Side-chain replacements in an antibody Fv against a Nitrospina GYD domain-containing protein

Target, a GYD domain-containing protein from Nitrospina sp. (possibly one domain of it): MAKYHILGKFTDQGIKNVKETVKRSERFEEMAKGKGVEITEIMWLLGEHDVFCIAEAENDQTVTALLLQAGSLGFLTTSTSRAFTRDEMEDIVKQMN

Starting antibody Fv: VH: QVQLVQSGAELKKPGSSVKVSCKASGYTSTKLILNWVKQAPGQGLEWIGRIDINNGKTHYNQDFKDKATLTVDKSTNTAYMELSSLRSEDTAVYYCARSFASSLADWGQGTLVTVSS VL: DIQMTQSPSTLSASVGDRVTITCKASENIDNHLSWYQQKPGKAPKLLIYGASLLKTGVPSRFSGSGSGTDFTLTISSLQPDDFATYYCGQMYTKPLTFGQGTKVEVK

Here is the predicted structure of the unmutated complex.
């Protein structure tokens, strides 16, 4: 399983309708499960970004399909990074020459 | 990768109880939900319930509400299922399985519980 | 409760055959369906999740299709390792429910 670090910014539509943000997050989590993605953390942020989540999925294509579908709803734009655990990074470092 | 290791087979008399364990190990997620599934000899799969290992929250199949009790020991990453008032129809293999998205992705090896006089 | 009905209950096939197993839900479950393989004395093994997503490590001869109430597992060319019992399961609502199983056996 791969981990993904996802940051979101509210669009104009997203912030104008911010009272729905928690309910939208519950619908997002349900959508994710149907697309083979498990959301393990969701938090709202004070700062440059507005929302943070951690996702688990088998591959990038699976996460990309989810994020494109969710993004097409027009409430968030997202920035996503493939995250590595400590154990994964130890194995990666062993491959350096 | 989560690995689920269950306790060994049990031979029990009618009217007694049994407690089956399921220890989770391997790569950790902040979200770990363990399901219990019954398979009677020669039969299909029947969901008993599930428990969130981090907060102990449970959901039960109504058919098992008075039969099964699910608990956790977070310090050992171990879930437990206790079956009470055992009867011959409780003879089955019991599996624990981890939820992932819309699936039961990782399964324990199963625990045979035999109830006979 | 959502009832899951598999067909056929038993299927005789030869190595190389295309095998199709169906699963029908009594209510709409969108794509919250999974397929499992079980061999005697072993735990079930996840093959397909989200109706059509292949679990990592599962051979590409396995595929899943469908949404809503009607779902299909297909093995494009049956191999000796594929003789087993197959279950569908729905993860849309609690209680989670499974089909009664389809045994794929040597013809």
């Amino acid at each position: 399983m791969a981990k993904y670090h996802i940051l979101g910014k509210f669009t104009d539509q997203g912030i104008k309708n911010v009272k729905e943000t928690v309910k939208r997050s519950e619908r997002f989590e349900e959508m994710a499960k149907g697309k083979g993605v498990e959301i393990t953390e969701i938090m709202w942020l004070l700062g440059e970004h507005d929302v943070f989540c951690i996702a688990e999925a088998e591959n990038d294509q699976t996460v990309t399909a989810l994020l494109l579908q969710a993004g097409s709803l027009g409430f968030l734009t997202t920035s996503t990074s493939r995250a590595f655990t400590r154990d994964e990074m130890e194995d990666i470092v062993k491959q350096m020459n | 990768q989560v690995q689920l290791v269950q306790s060994g087979a049990e031979l029990k008399k009618p009217g007694s109880s049994v407690k089956v364990s399921c220890k989770a190990s391997g790569y950790t997620s902040t979200k770990l939900i363990l399901n219990w599934v019954k398979q009677a000899p020669g039969q299909g799969l029947e969901w008993i319930g599930r428990i969130d290992i981090n907060n102990g929250k449970t959901h039960y199949n109504q058919d098992f509400k008075d039969k099964a009790t699910l608990t956790v020991d977070k310090s050992t990453n171990t879930a437990y299922m206790e079956l009470s008032s055992l009867r011959s129809e409780d003879t089955a293999v019991y599996y624990c399985a981890r939820s992932f998205a819309s699936s039961l992705a990782d399964w324990g090896q199963g625990t045979l519980v035999t109830v006979s006089s | 409760d959502i009832q899951m009905t598999q067909s056929p209950s038993t299927l005789s096939a030869s190595v190389g055959d295309r095998v199709t197993i169906t699963c029908k839900a009594s209510e709409n479950i969108d794509n919250h369906l999974s397929w499992y393989q079980q061999k005697p004395g072993k735990a079930p093994k996840l093959l397909i999740y989200g109706a059509s997503l292949l679990k990592t490590g599962v051979p590409s001869r396995f595929s899943g299709s469908g949404s809503g109430t009607d779902f299909t597992l297909t093995i494009s060319s049956l191999q000796p390792d594929d003789f087993a019992t197959y279950y569908c399961g729905q993860m849309y609502t609690k209680p989670l429910t499974f089909g009664q199983g389809t045994k794929v056996e040597v013809k």

The target site includes helix residues E29, E30 and K33 to K35, strand residues E38 to T40 and E56, and loop residues M1, G36 and E58. Binder residues carry H: (heavy chain) or L: (light chain) and are numbered sequentially along each chain, not by an antibody scheme. Unprefixed residues are the target's. Every structure and effect on binding here is computed, not measured. Each variant is compared with the parent sequence, the best design up to that point.

1. Would H:T30P, L:N31D and L:M91F improve the binder? H:T30 (CDR-H1) hydrogen-bonds to E41, L:N31 (CDR-L1) to the G34 backbone, and L:M91 (CDR-L3) has no stable contact. Prediction: Probably not; it looks far worse. No reliable binding pose emerges, and the three effects cannot be separated.

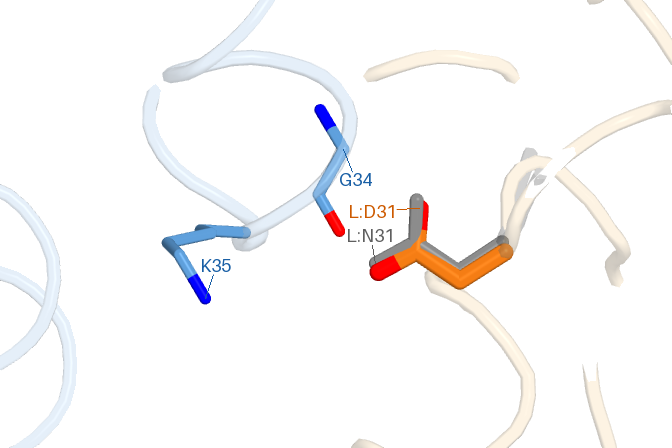
L:N31D near G34 and K35, overlaid on the parent's pose, with the old side chain gray, the new one orange and target residues blue. Each close-up shows one of several predicted models, with close polar atoms joined by dashes; a bond that most other predictions lack is treated as absent in the text.

2. Which is predicted to bind more tightly, the parent sequence or a variant with H:S29I, H:S102W and L:N31H? H:S29 (CDR-H1) hydrogen-bonds to E56, while H:S102 (CDR-H3) and L:N31 bond to the backbone of K33 and G34 respectively. Prediction: The parent, by far. The variant's placement is uncertain; three larger side chains may crowd these close polar contacts.

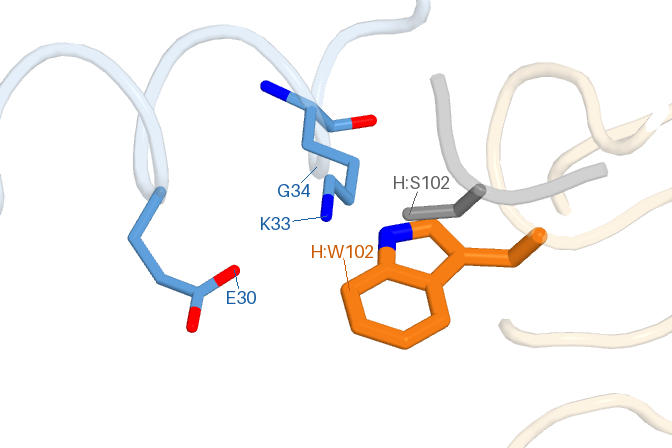
H:S102W beside E30, K33 and G34.

3. What does H:A105I do to binding? This CDR-H3 alanine has no lasting target contact. Prediction: It strengthens binding. The isoleucine grazes M1, while L:K55 loses its salt bridge to E58. Extra hydrophobic bulk may support the loop, though the contacts hardly explain the gain. This variant becomes the parent sequence.

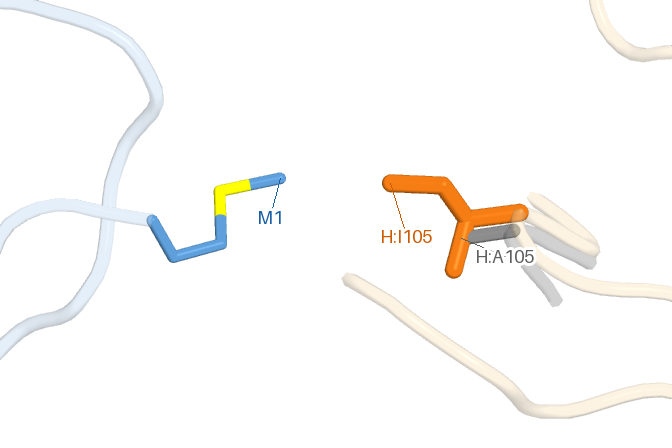
H:A105I beside M1.

4. Is binding gained or reduced with L:L53D? The CDR-L2 leucine rests against K35. Prediction: Sharply reduced. Aspartate only brushes K35, forming no salt bridge, and L:Y49 loses its hydrogen bond to E58. A short, charged group probably suits the lysine's hydrocarbon stem less well than leucine.

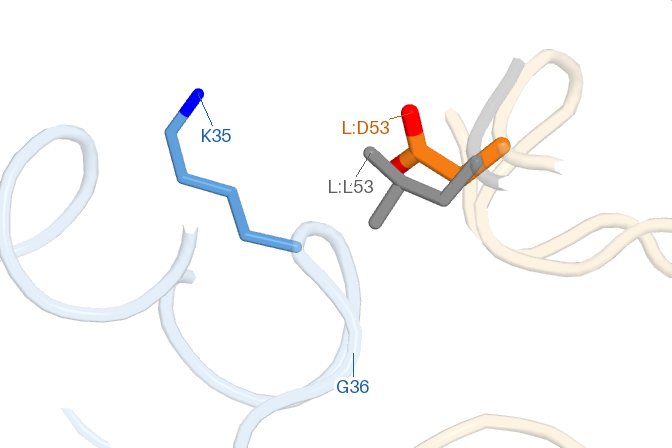
L:L53D beside K35 and G36.

5. In brief, what is the expected effect of H:T30P, H:D52N and L:N31D? H:T30 now only skims T40 and E41, H:D52 (CDR-H2) has no stable contact, and L:N31 bonds to G34. Prediction: Greatly diminished binding. No dependable pose is found, leaving no contacts to explain the loss.

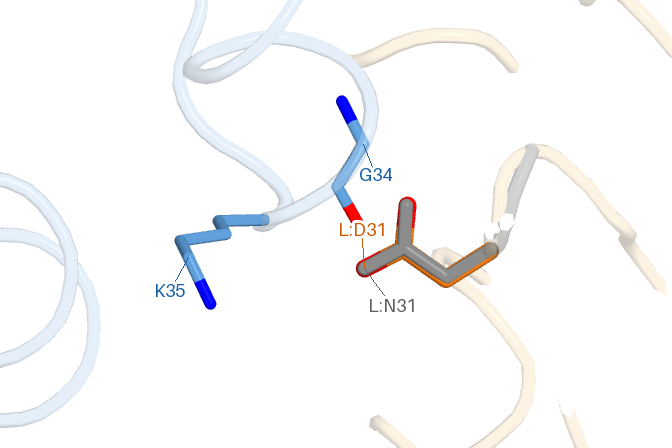
L:N31D near G34 and K35, overlaid on the parent's pose.

6. Would H:T30P and H:D52N alone improve the binder? The threonine lies lightly against T40 and E41, and the aspartate holds nothing on the target. Prediction: Probably, yes. Proline packs against T40 and may stiffen CDR-H1, while H:N52 makes no stable contact; either could contribute. Both are carried forward. The comparison also implicates L:N31D in variant 5's loss.

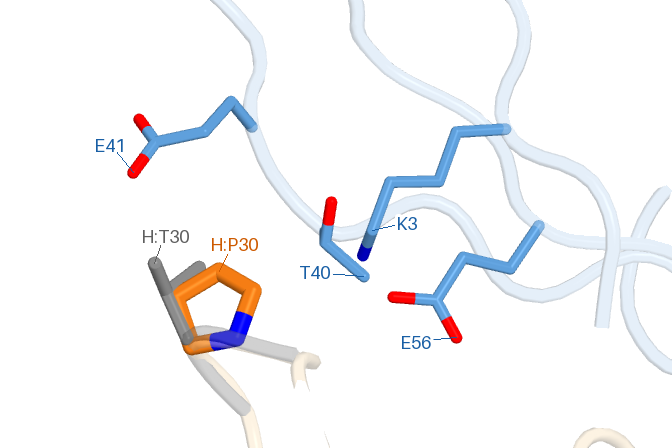
H:T30P with K3, T40, E41 and E56.

7. Which is expected to bind more tightly, the H:S99E variant or the parent sequence? This CDR-H3 serine does not engage the target. Prediction: Neither; they look equivalent. Glutamate just reaches K33 without forming a salt bridge, which may be why it adds nothing. The parent stays.

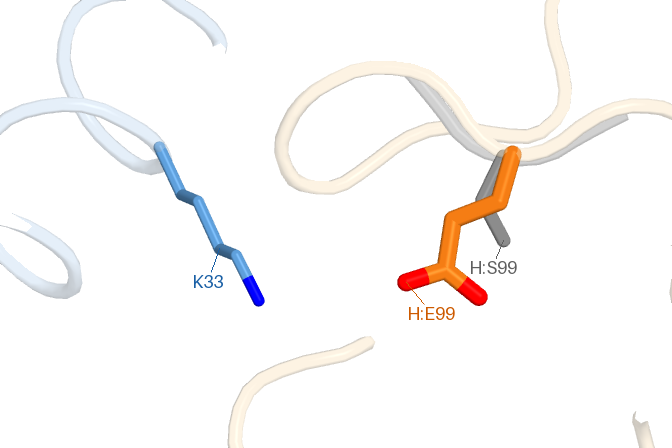
H:S99E beside K33.

8. What do H:S99E, L:N31D and L:M91F do to binding? Of the original residues, only L:N31 holds the target, at G34. Prediction: They weaken it greatly. The antibody adopts another pose, where L:D31 forms salt bridges with R24 and R27 and L:F91 grazes K23. The new charge may favor that basic patch.

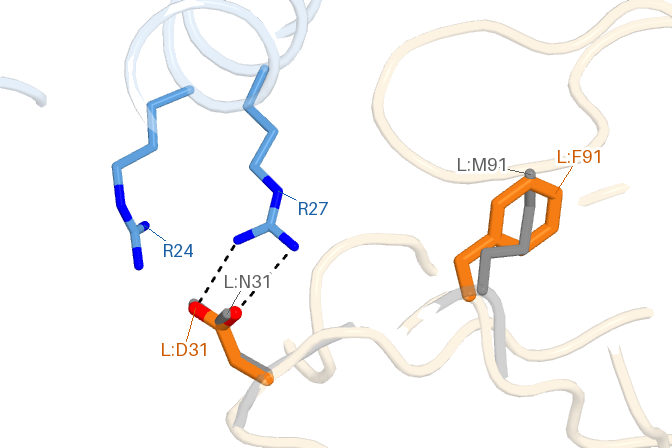
L:N31D and L:M91F with R24 and R27, the parent overlaid on the variant's pose.

9. Is binding gained or reduced with just H:S99E and L:N31D? Again the serine has no target partner, and the asparagine bonds to G34. Prediction: Much reduced. The pose shifts and L:D31 again pairs with R24 and R27, so the move does not need L:M91F. Since H:S99E alone is neutral, L:N31D appears responsible in this background.

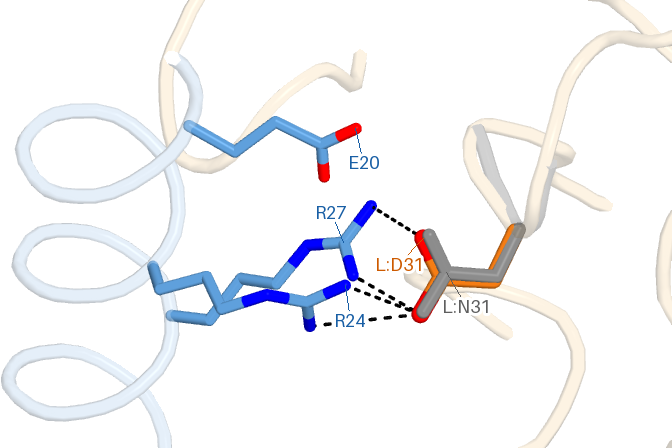
L:N31D with E20, R24 and R27, the parent overlaid on the variant's pose.

10. What effect is expected from L:N31T, L:H32Y and L:T56I? L:N31 bonds to G34, L:H32 (CDR-L1) lies against E30, K33 and G34, and L:T56 (CDR-L2) hydrogen-bonds to E58. Prediction: Greatly diminished binding, with no trustworthy pose. Isoleucine lacks threonine's hydroxyl and tyrosine may crowd the helix, but no single cause is isolated.

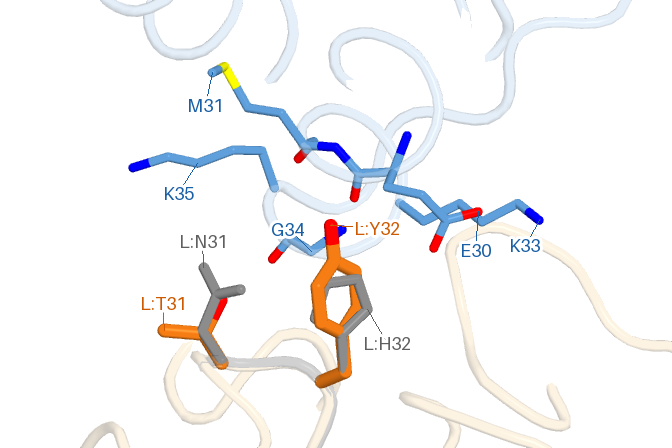
L:H32Y and L:N31T near E30, M31 and K33 to K35, overlaid on the parent's pose.

11. Would H:P30L and L:Y49L improve the binder? H:P30 packs against T40, and framework residue L:Y49 covers G36 and E58, hydrogen-bonding to the latter. Prediction: Probably not; it looks far worse. H:L30 only skims T40 and E41, and L:L49 keeps G36 but loses E58. Either loss could matter.

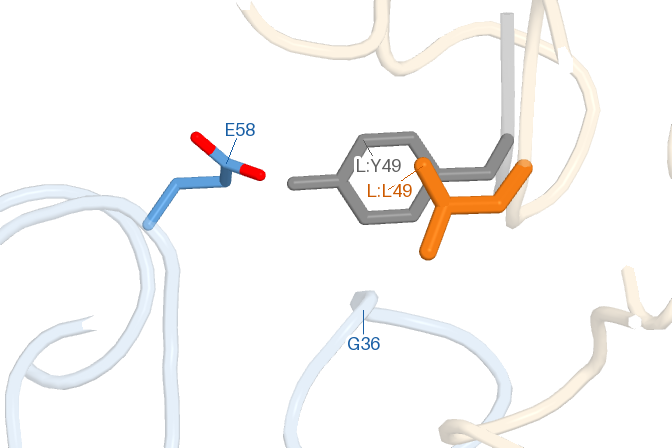
L:Y49L beside G36 and E58.

12. Which is predicted to bind more tightly, the parent sequence or a variant with H:S99E, L:N31D and L:P95S? L:N31 bonds to G34; H:S99 and L:P95 (CDR-L3) have no stable contacts. Prediction: The variant. L:D31 stays against G34 and forms a salt bridge with K35, although L:L53 no longer packs there. H:E99 grazes K33. The only difference from variant 9 is L:P95S, which makes no stable target contact and so presumably acts indirectly, perhaps through loop shape. All three are carried forward.

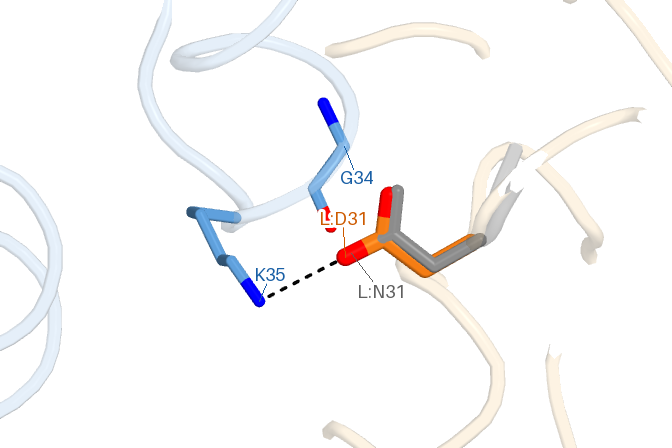
L:N31D beside G34 and K35.

13. What do H:P30T, H:K31R and H:G56D do to binding? H:P30 packs against T40. H:K31 (CDR-H1) lies on E38 and T40, pairs with E38's charge and bonds to the I39 backbone, while H:G56 (CDR-H2) has no target partner. Prediction: They weaken it. Arginine keeps both polar bonds but loses packing on E38, threonine only skims T40 and E41, and H:D56 finds no partner. Looser packing on the strand may be the cause. The parent stays.

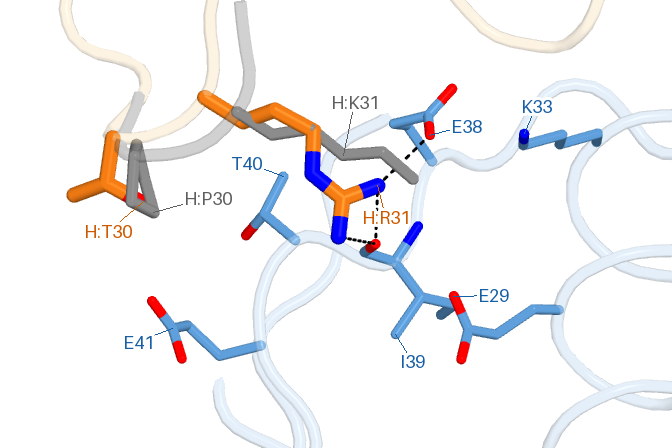
H:K31R and H:P30T with E29, K33 and E38 to E41.

14. Is binding gained or reduced with H:S102T? The serine now touches K33 only lightly. Prediction: Sharply reduced. Threonine packs against K33 and L:L53 regains K35, but L:H32 loses its K33 packing and its bond to the E30 backbone, and H:K31 loses its bond to I39. The added methyl group seems to displace its neighbors.

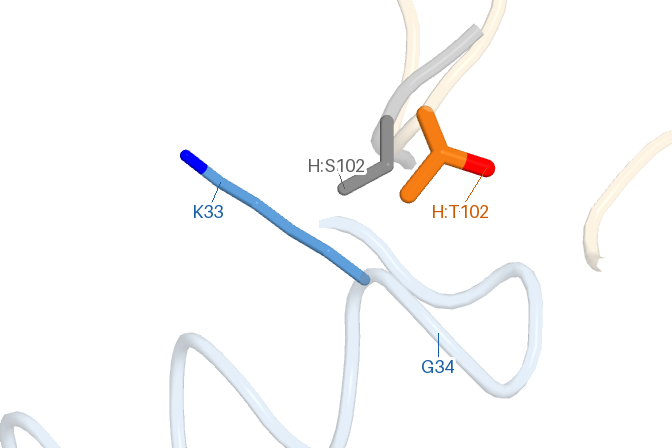
H:S102T beside K33 and G34.

15. What should be expected of H:S29T, L:Y49V and L:L54R? H:S29 hydrogen-bonds to E56, L:Y49 bonds to and packs against E58, and L:L54 (CDR-L2) grazes E58. Prediction: Greatly diminished binding. H:T29 loses the hydrogen bond, L:V49 retains only G36, and L:R54 finds no partner. L:L53 regains K35, but H:K31 slips off T40. Losing the bonds to both glutamates is a plausible cause.

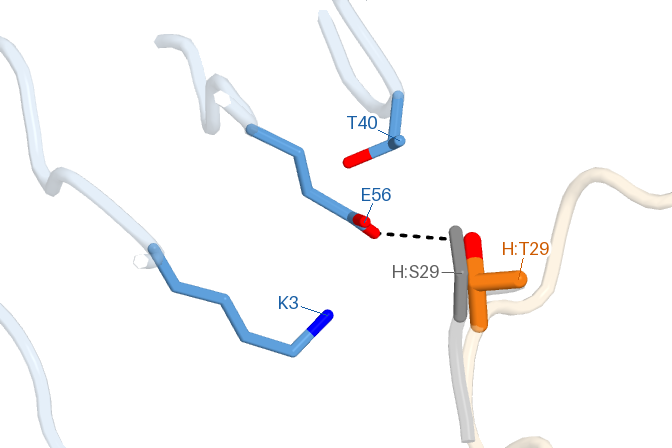
H:S29T with K3, T40 and E56.

16. Would H:A101D improve the binder? This CDR-H3 alanine nestles against K33 and G36, and its backbone hydrogen-bonds to E38. Prediction: Probably not; it looks far worse. No convincing pose remains. The space is probably too tight for a carboxylate, which E38 may also repel.

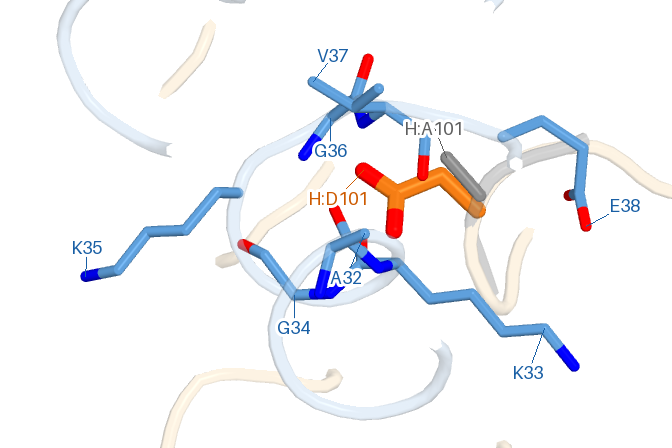
H:A101D near A32 to E38, overlaid on the parent's pose.

17. Which is expected to bind more tightly, the parent sequence or a variant with H:F100L and L:G50N? H:F100 (CDR-H3) packs against M1, E38 and E56, and L:G50 (CDR-L2) brushes G34. Prediction: The parent, by a wide margin. The variant cannot be placed with confidence. Leucine may cover less surface than the ring, but its effect is not isolated.

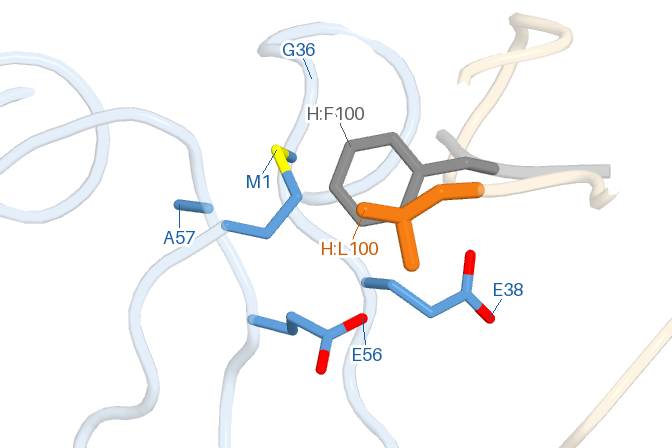
H:F100L with M1, G36, E38, E56 and A57.

18. What does L:G50N alone do to binding? The glycine lies just within reach of G34. Prediction: It weakens binding greatly. Asparagine hydrogen-bonds to the backbone of K33 and G34, but L:D31 loses G34 and K35, and L:H32 loses its bond to E30. The side chain probably pushes CDR-L1 off the helix. This replacement alone could account for a large loss in variant 17.

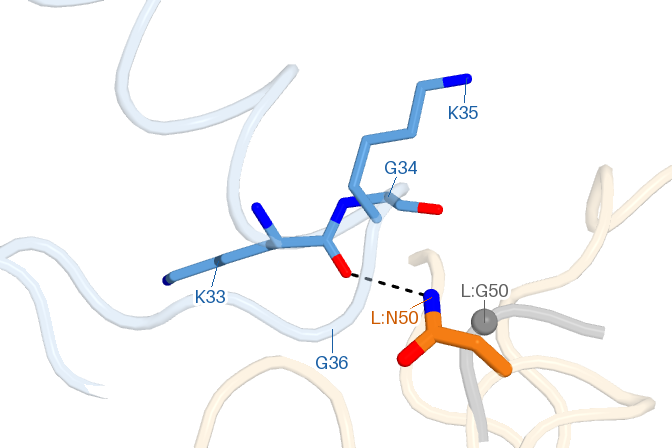
L:G50N beside K33 to G36.

The best design is variant 12, carrying H:T30P, H:D52N, H:S99E, H:A105I, L:N31D and L:P95S. It is predicted to bind far better than the starting Fv, with a confidently modelled interface.

Final sequence: VH: QVQLVQSGAELKKPGSSVKVSCKASGYTSPKLILNWVKQAPGQGLEWIGRININNGKTHYNQDFKDKATLTVDKSTNTAYMELSSLRSEDTAVYYCAREFASSLIDWGQGTLVTVSS VL: DIQMTQSPSTLSASVGDRVTITCKASENIDDHLSWYQQKPGKAPKLLIYGASLLKTGVPSRFSGSGSGTDFTLTISSLQPDDFATYYCGQMYTKSLTFGQGTKVEVK

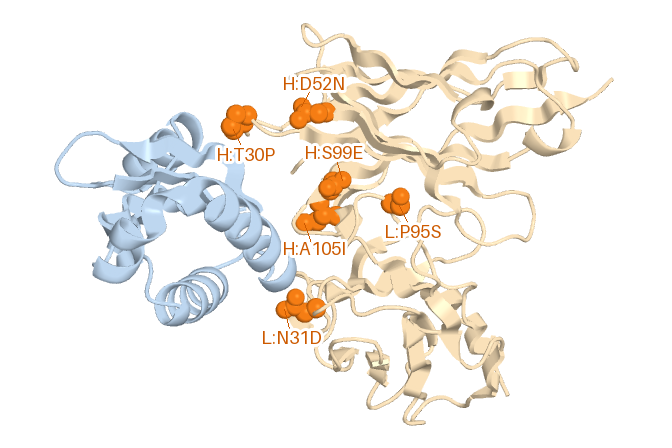
The final complex, with the target pale blue, the binder pale orange and side chains that differ from the start as orange spheres.

What does this target want from a binder? Along its strands, the predictions favor a small hydroxyl at H:29 for E56, proline at H:30 against T40, lysine at H:31 for E38 and I39, and an aromatic ring at H:100 over M1, E38 and E56. At E58 they favor the hydrogen bonds of L:Y49 and L:T56. Most of these preferences rest on modelled contacts and combined replacements. Isoleucine at H:105 is predicted to help on its own.

Around K33 to G36, the predictions favor small residues, namely H:A101, H:S102 and L:G50, with L:H32 against the helix. Aspartate at L:31 can pair with K35, but appears in an improved design only alongside L:P95S. The things to avoid are added bulk at this helix end, aspartate at H:101 or L:53, and new contacts that come at the expense of their neighbors' bonds.